Mutations in an antibody Fv against a Talaromyces marneffei TUDOR domain protein

The target is the hypervirulence associated protein TUDOR domain-containing protein of Talaromyces marneffei, or possibly one domain of it: MPQYKVNDSVRYKPVGGPQSHTSETVGVIKEVLTSPGNLTGRQVQASAENPRYEIENSHTHKRTAIKESNIIEHC

The starting antibody Fv has these heavy and light chains: VH: QVQLVESGAEVKKPGSSVKVSCKASGGTLDKLIFSWVRQAPGRGLEWMGRFLVLWDRGNYAQNFPGRVTITADKSTSTVYMELRSLTSDDTAVYYCARNFASPYFDVWGQGTMVTVSS VL: AIRMTQSPSTLSASVGDRVTITCRASQTFTDYNAWYQQKPGKAPKLLIYDMTKLASGVPSRFSGSGSGTEFTLTISSLQPDDFATYYCQQGRSARVFTFGQGTRLEIK

Predicted structure:
Amino acid sequence: MPQYKVNDSVRYKPVGGPQSHTSETVGVIKEVLTSPGNLTGRQVQASAENPRYEIENSHTHKRTAIKESNIIEHC
Amino acid sequence: QVQLVESGAEVKKPGSSVKVSCKASGGTLDKLIFSWVRQAPGRGLEWMGRFLVLWDRGNYAQNFPGRVTITADKSTSTVYMELRSLTSDDTAVYYCARNFASPYFDVWGQGTMVTVSS
Amino acid sequence: AIRMTQSPSTLSASVGDRVTITCRASQTFTDYNAWYQQKPGKAPKLLIYDMTKLASGVPSRFSGSGSGTEFTLTISSLQPDDFATYYCQQGRSARVFTFGQGTRLEIK
Repeated sequence: MPQYKVNDSVRYKPVGGPQSHTSETVGVIKEVLTSPGNLTGRQVQASAENPRYEIENSHTHKRTAIKESNIIEHC
Repeated sequence: QVQLVESGAEVKKPGSSVKVSCKASGGTLDKLIFSWVRQAPGRGLEWMGRFLVLWDRGNYAQNFPGRVTITADKSTSTVYMELRSLTSDDTAVYYCARNFASPYFDVWGQGTMVTVSS
Repeated sequence: AIRMTQSPSTLSASVGDRVTITCRASQTFTDYNAWYQQKPGKAPKLLIYDMTKLASGVPSRFSGSGSGTEFTLTISSLQPDDFATYYCQQGRSARVFTFGQGTRLEIK
């Protein structure tokens, strides 16, 4: 079950794992996939247990495909 | 199915600290988010803070400035809440709860009574 | 922070009655809202989440609805086991989990 919904504002890491020193940022969820499909023009894997999210960064407005484990919290 | 078992009741003096434990069983701890919620006698529910196990990070309610620390020990599947600088206003039942789909609390501990008296 | 106001504060009712408890938020919110039941000496129990979804093991006589700033809990036919205190909850952000003040449902 996805923890997040379209239009949620979230804090997330676009790259790196939870314990990495990579930057956190904020964005808005634009799409949620629970089965394999296309995000940002690329084929991505997804399942109900491991959903993928298209997130638009609030500062850069770029969209990226993000794993649920890279999303920290609603904000 | 996850179960939460809290430590026993405590009687504390004003100015001291209390540390309540919450042992989780029946699932992995790593991706869980735990909250602490208290309830003064005859009163409603008050959220205190949470701990994001995956991110090793706590978030705390504004009405407990600097007084609350929530931690987790993955090796024992135990979450802890420490409340410092106790006053009689802190007399309450303290519940640990698992967050479900972020803002909801679907599994609760049995509660720990903490009494603060001189 | 979002203030949550429940009405009524106390409700007297008989077995078999249809009862409704209302929760009003100070701000418009998403469908991140829930209802909890609490009996004396026990921890709260999640009844409804995401406004309308029944938690595991909750009888179908419980239902939730709402939109905007207002949402409701309905018990279609009150049973003896349903006399308890009910709390609404709203989660607007990861750092704010606000409960209503509670509604005590007691036997008439």

Residues are numbered sequentially along each chain. Antibody residues are labelled heavy or light, and unlabelled residues belong to the target. Every structure, and every gain, loss or tie in affinity, is a computational estimate rather than a measurement.

The site includes the target's C-terminal segment and residues near its N-terminus. Heavy L54 and heavy W55 cover a patch formed by K13, P18 and S69 through I72, while heavy R50 and heavy R57 form salt bridges with E73 and E24, respectively. Light D31 and light D50 pair with K5. Heavy S102, light Y32 and light A94 all hydrogen-bond to H74.

The first design changes light S to Y at position 93, in CDR-L3, and its affinity improves in silico. The serine only grazes H74, whereas the tyrosine lies against C75, and heavy L52 also gains contact with I72. The larger side chain probably reaches surface that serine leaves uncovered. This design becomes the current lead.

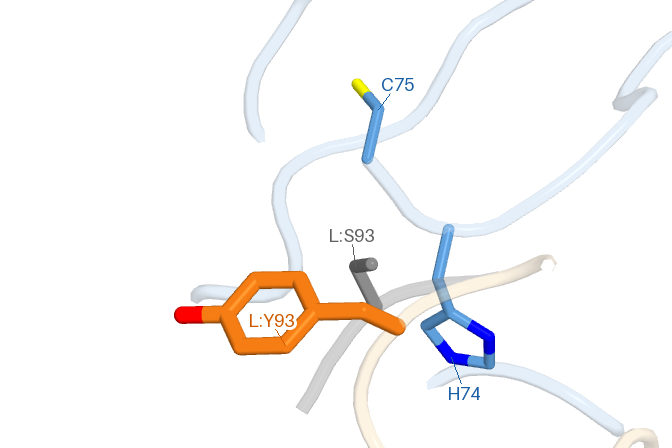
Light S to Y at position 93 is shown with H74 and C75, with the old side chain in gray, the new one in orange and target residues in blue. In every panel, a dashed line is a polar contact in that particular model; the text goes by what most predictions agree on, which may be fewer bonds.

With heavy R to D at position 50, in CDR-H2, predicted affinity goes down. The arginine's salt bridge with E73 disappears, and aspartate finds no stable partner. Light A94 also loses contact with E73, and heavy S102 loses its bond to H74. Placing a negative charge near the glutamate plausibly unsettles this whole segment.

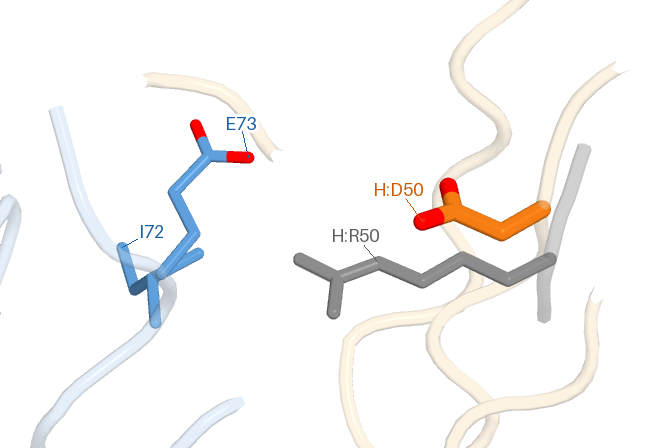
Heavy R to D at position 50 is shown with I72 and E73.

Combining light K to E at position 53, in CDR-L2, with light R to Y at position 95, in CDR-L3, is likely a setback. The lysine only brushes M1, while the arginine pairs with E73 despite lying near the positive R11. Neither replacement engages the target steadily. The lost salt bridge may outweigh any relief from repulsion, although the two mutations are not separated.

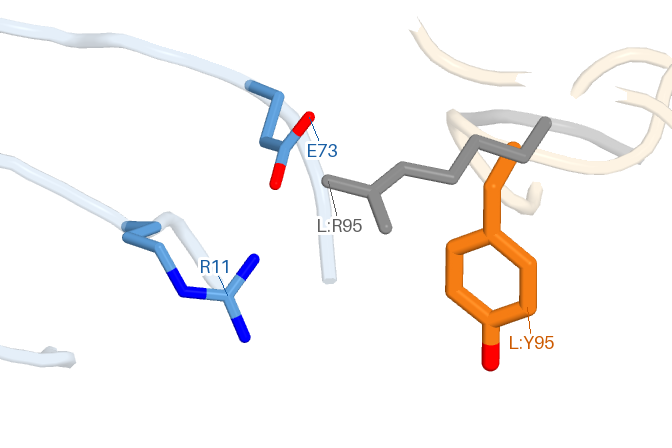
Light R to Y at position 95 is shown with R11 and E73.

For light Y to Q at position 32, in CDR-L1, together with light R to P at position 95, computed affinity declines sharply. In the current lead, the tyrosine rests against K5, D8 and H74 and hydrogen-bonds to the latter two. The variant cannot be placed reliably on the target, so its contacts are unknown. Loss of the ring, loss of the arginine's salt bridge and proline's backbone restriction could each contribute.

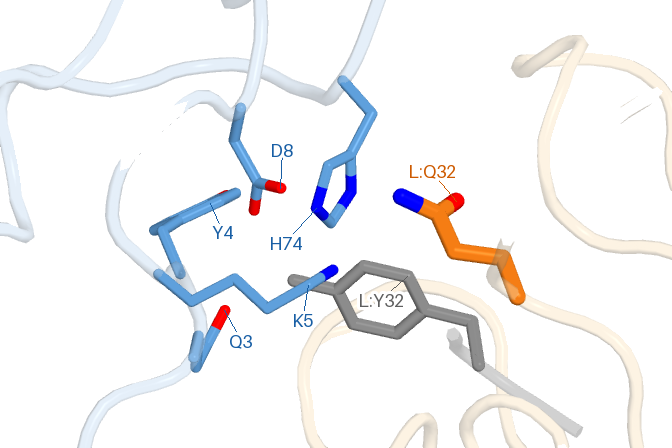
Light Y to Q at position 32 is shown with Q3, Y4, K5, D8 and H74.

With light A to S at position 94, in CDR-L3, predicted affinity stays flat. Serine keeps alanine's contact with E73, touches H74 and hydrogen-bonds to the H74 backbone. The new bond may only repay the cost of taking a hydroxyl out of water. The current lead keeps alanine.

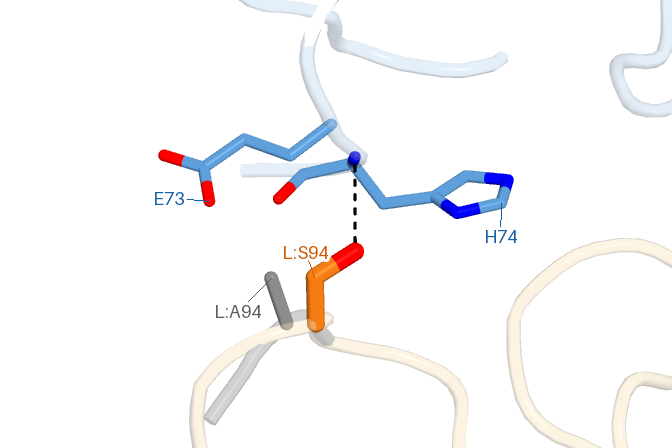
Light A to S at position 94 is shown with E73 and H74.

Heavy L to F at position 52, in CDR-H2, paired with light A to G at position 94, is likely a major setback. The leucine sits against I72 and the alanine against E73, but the variant yields no dependable binding geometry. Phenylalanine may crowd I72, and glycine removes a methyl group while loosening the loop. Either or both could be responsible.

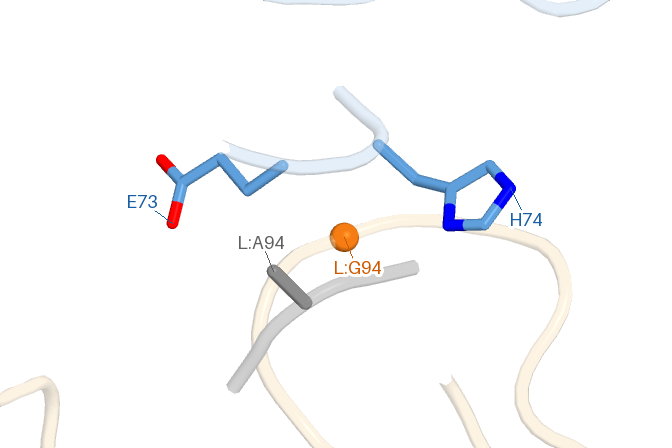
Light A to G at position 94 is overlaid on the earlier design's pose beside E73 and H74.

Heavy S to K at position 102, in CDR-H3, and light D to Y at position 31, in CDR-L1, together lower affinity steeply in silico. The original side chains supply a hydrogen bond to H74 and a salt bridge to K5, respectively. The new complex is too uncertain to interpret, but adding positive charge and removing negative charge near K5 is plausibly unfavorable, as is the extra bulk.

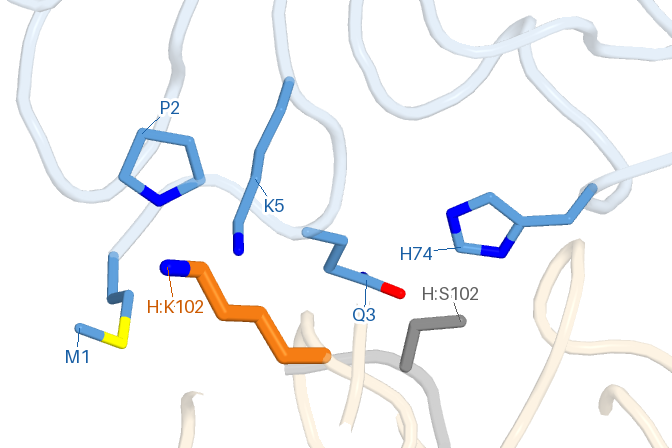
Heavy S to K at position 102 is overlaid on the earlier design's pose beside M1, P2, Q3, K5 and H74.

With light Y to F at position 93, predicted affinity holds about level. Phenylalanine meets C75 as tyrosine does, which suggests that the ring, rather than its hydroxyl, accounts for the earlier gain over serine. Tyrosine stays in the current lead.

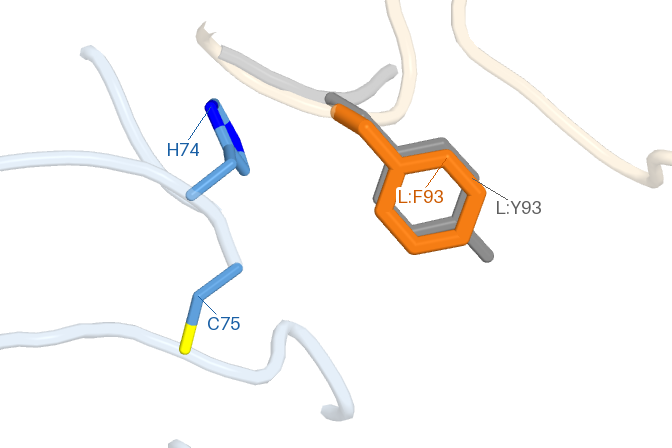
Light Y to F at position 93 is shown with H74 and C75.

Light A to S at position 94 plus light R to P at position 95 is likely a step backward. Both positions lose their hold on E73: the serine now only skims H74, and the proline has no lasting contact. Heavy L52 also leaves I72. Because the serine alone is about neutral, replacing the arginine with proline is the more probable cause.

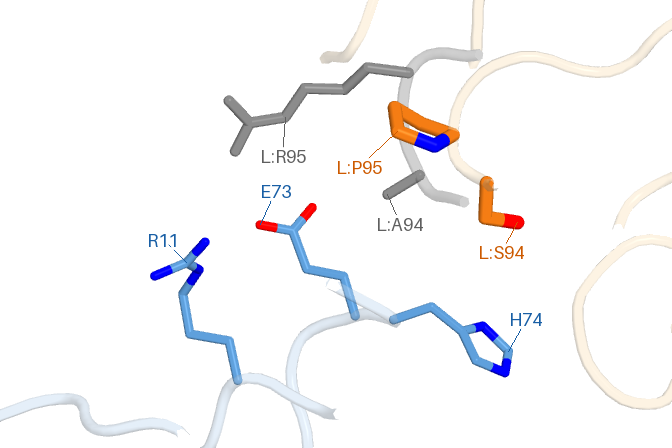
Light A to S at position 94 and light R to P at position 95 are shown with R11, E73 and H74.

For heavy A to R at position 101, in CDR-H3, modelled affinity improves over the current lead. Arginine retains alanine's contact with M1, hydrogen-bonds to the P2 backbone and bonds to Q3 through its own backbone. Heavy P103 settles against H74, which also gains hydrogen bonds from the backbones of light G91 and light R92. Light Y32 gives up its packing with K5 and D8 and its bond to H74, but the new contacts apparently more than compensate. The mutation is carried forward alongside light Y93.

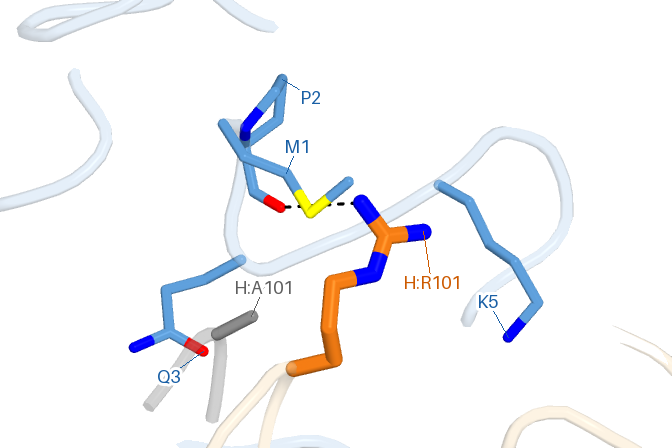
Heavy A to R at position 101 is shown with M1, P2, Q3 and K5.

With heavy F to I at position 100, also in CDR-H3, predicted affinity drops. Phenylalanine lies against M1, whereas isoleucine makes only glancing contact with Q3. Light Y32 recovers its former contacts, but heavy K31 loses a hydrogen bond to N50, heavy L52 leaves I72 and heavy W55 leaves I71. A broad aromatic face probably suits the methionine better than a shorter, branched side chain.

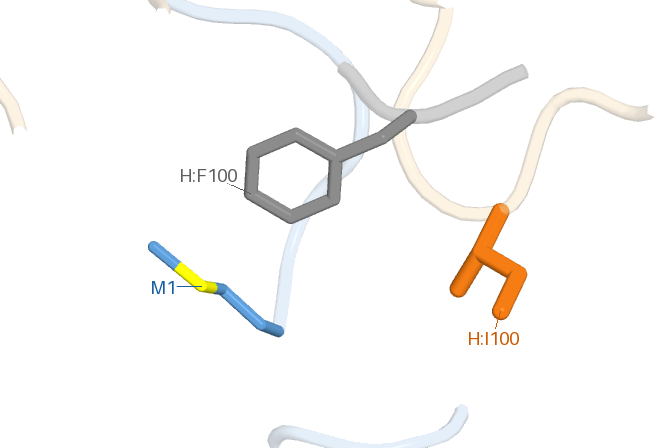
Heavy F to I at position 100 is shown with M1.

Heavy P to Q at position 103, in the same loop, is likely a setback. Glutamine keeps proline's contact with H74 and adds a hydrogen bond to it. However, the packing of heavy R101 shifts from M1 to Q3, and heavy L52 and heavy W55 lose I72 and I71, respectively. Proline may hold the loop in a shape worth more than the added bond.

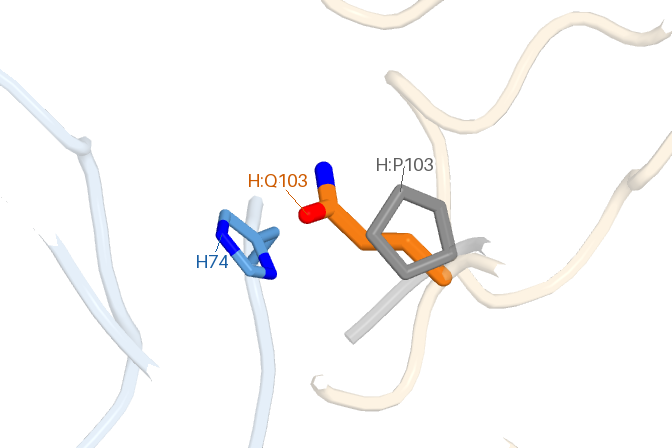
Heavy P to Q at position 103 is shown with H74.

Light F to I at position 29, in CDR-L1, combined with light R to Q at position 92, in CDR-L3, raises affinity in silico. Neither residue at light position 29 contacts the target consistently. Glutamine preserves the backbone-mediated bond to H74 but lacks the arginine's bond to the C75 backbone. These contacts do not explain the gain, and neither mutation can be credited alone. Both enter the current lead.

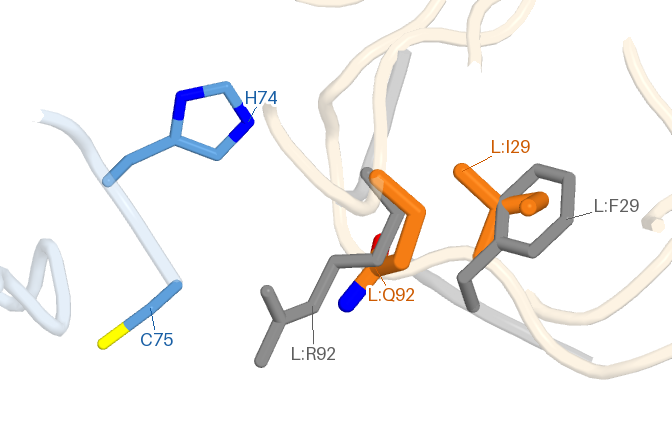
Light R to Q at position 92 and light F to I at position 29 are shown with H74 and C75.

With heavy K to R at position 31, in CDR-H1, and heavy P to Q at position 103, predicted affinity goes far down. Arginine bonds to N50 as lysine does, and glutamine again bonds to H74. Meanwhile, heavy R101 loses M1 and P2, and light G91 loses H74. This fits a structural role for the proline, though the larger fall could reflect either the added arginine or the changed light chain.

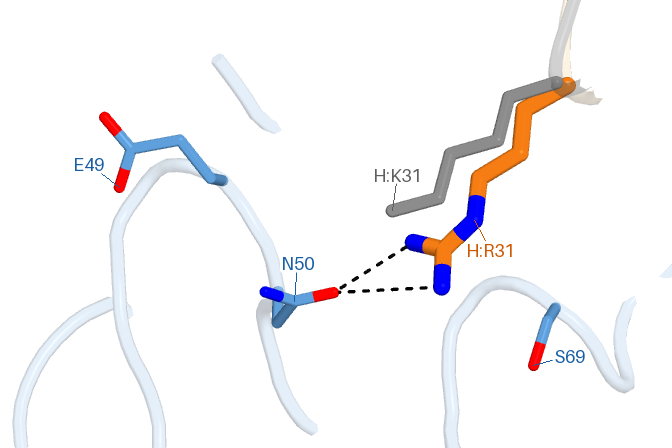
Heavy K to R at position 31 is shown with E49, N50 and S69.

Heavy L to N at position 52 together with heavy P to Q at position 103 is likely a loss. Asparagine trades leucine's nonpolar contact with I72 for a bond to its backbone, and glutamine bonds to H74 as before. Heavy W55 gains contact with G17 and a bond to the I71 backbone, while heavy L54 and light G91 lose their bonds to Q19 and H74, respectively. Since the glutamine is unfavorable alone, the asparagine's own effect remains unclear.

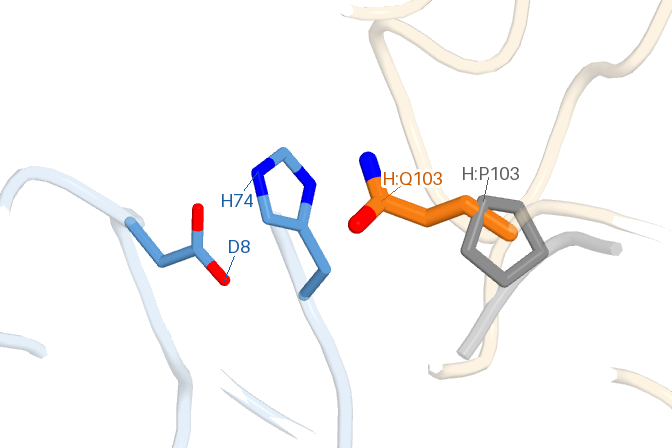
Heavy P to Q at position 103 is shown with D8 and H74.

The best design carries heavy R101 with light I29, light Q92 and light Y93. Its interface is modelled with confidence, and it is predicted to bind far better than the starting Fv. Its sequence is: VH: QVQLVESGAEVKKPGSSVKVSCKASGGTLDKLIFSWVRQAPGRGLEWMGRFLVLWDRGNYAQNFPGRVTITADKSTSTVYMELRSLTSDDTAVYYCARNFRSPYFDVWGQGTMVTVSS VL: AIRMTQSPSTLSASVGDRVTITCRASQTITDYNAWYQQKPGKAPKLLIYDMTKLASGVPSRFSGSGSGTEFTLTISSLQPDDFATYYCQQGQYARVFTFGQGTRLEIK

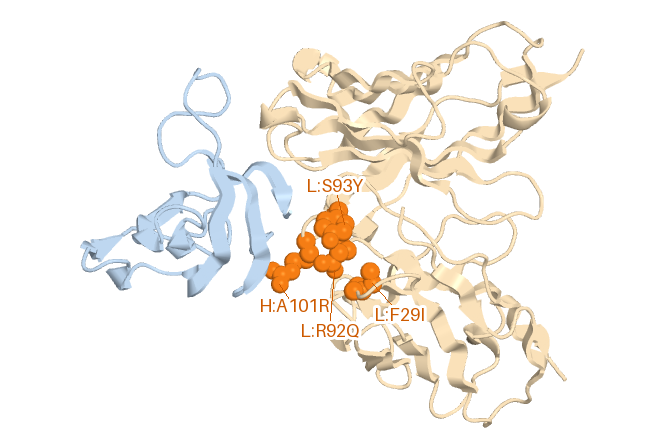
The whole final complex is shown with the target in pale blue, the antibody in pale orange and side chains that differ from the start as orange spheres.

The predictions favor a binder that holds both ends of the target chain. At the N-terminus, they favor an aromatic ring at heavy 100 against M1 and an arginine at heavy 101 that reaches the target backbone. At the C-terminus, they favor an aromatic ring at light 93 against C75, positive charges at heavy 50 and probably light 95 for E73, alanine or serine at light 94, and proline at heavy 103 beside H74. Light I29 and light Q92 are favored as a pair, for reasons that remain unclear.

The best model also retains heavy L52, L54 and W55 over the P18 and I72 patch, acidic light D31 and D50 around K5, and heavy S102 and light Y32 at H74, although no single mutation isolates their contributions. The predictions argue against an acid facing E73, against removing salt bridges, and against giving up the CDR-H3 proline for an extra hydrogen bond.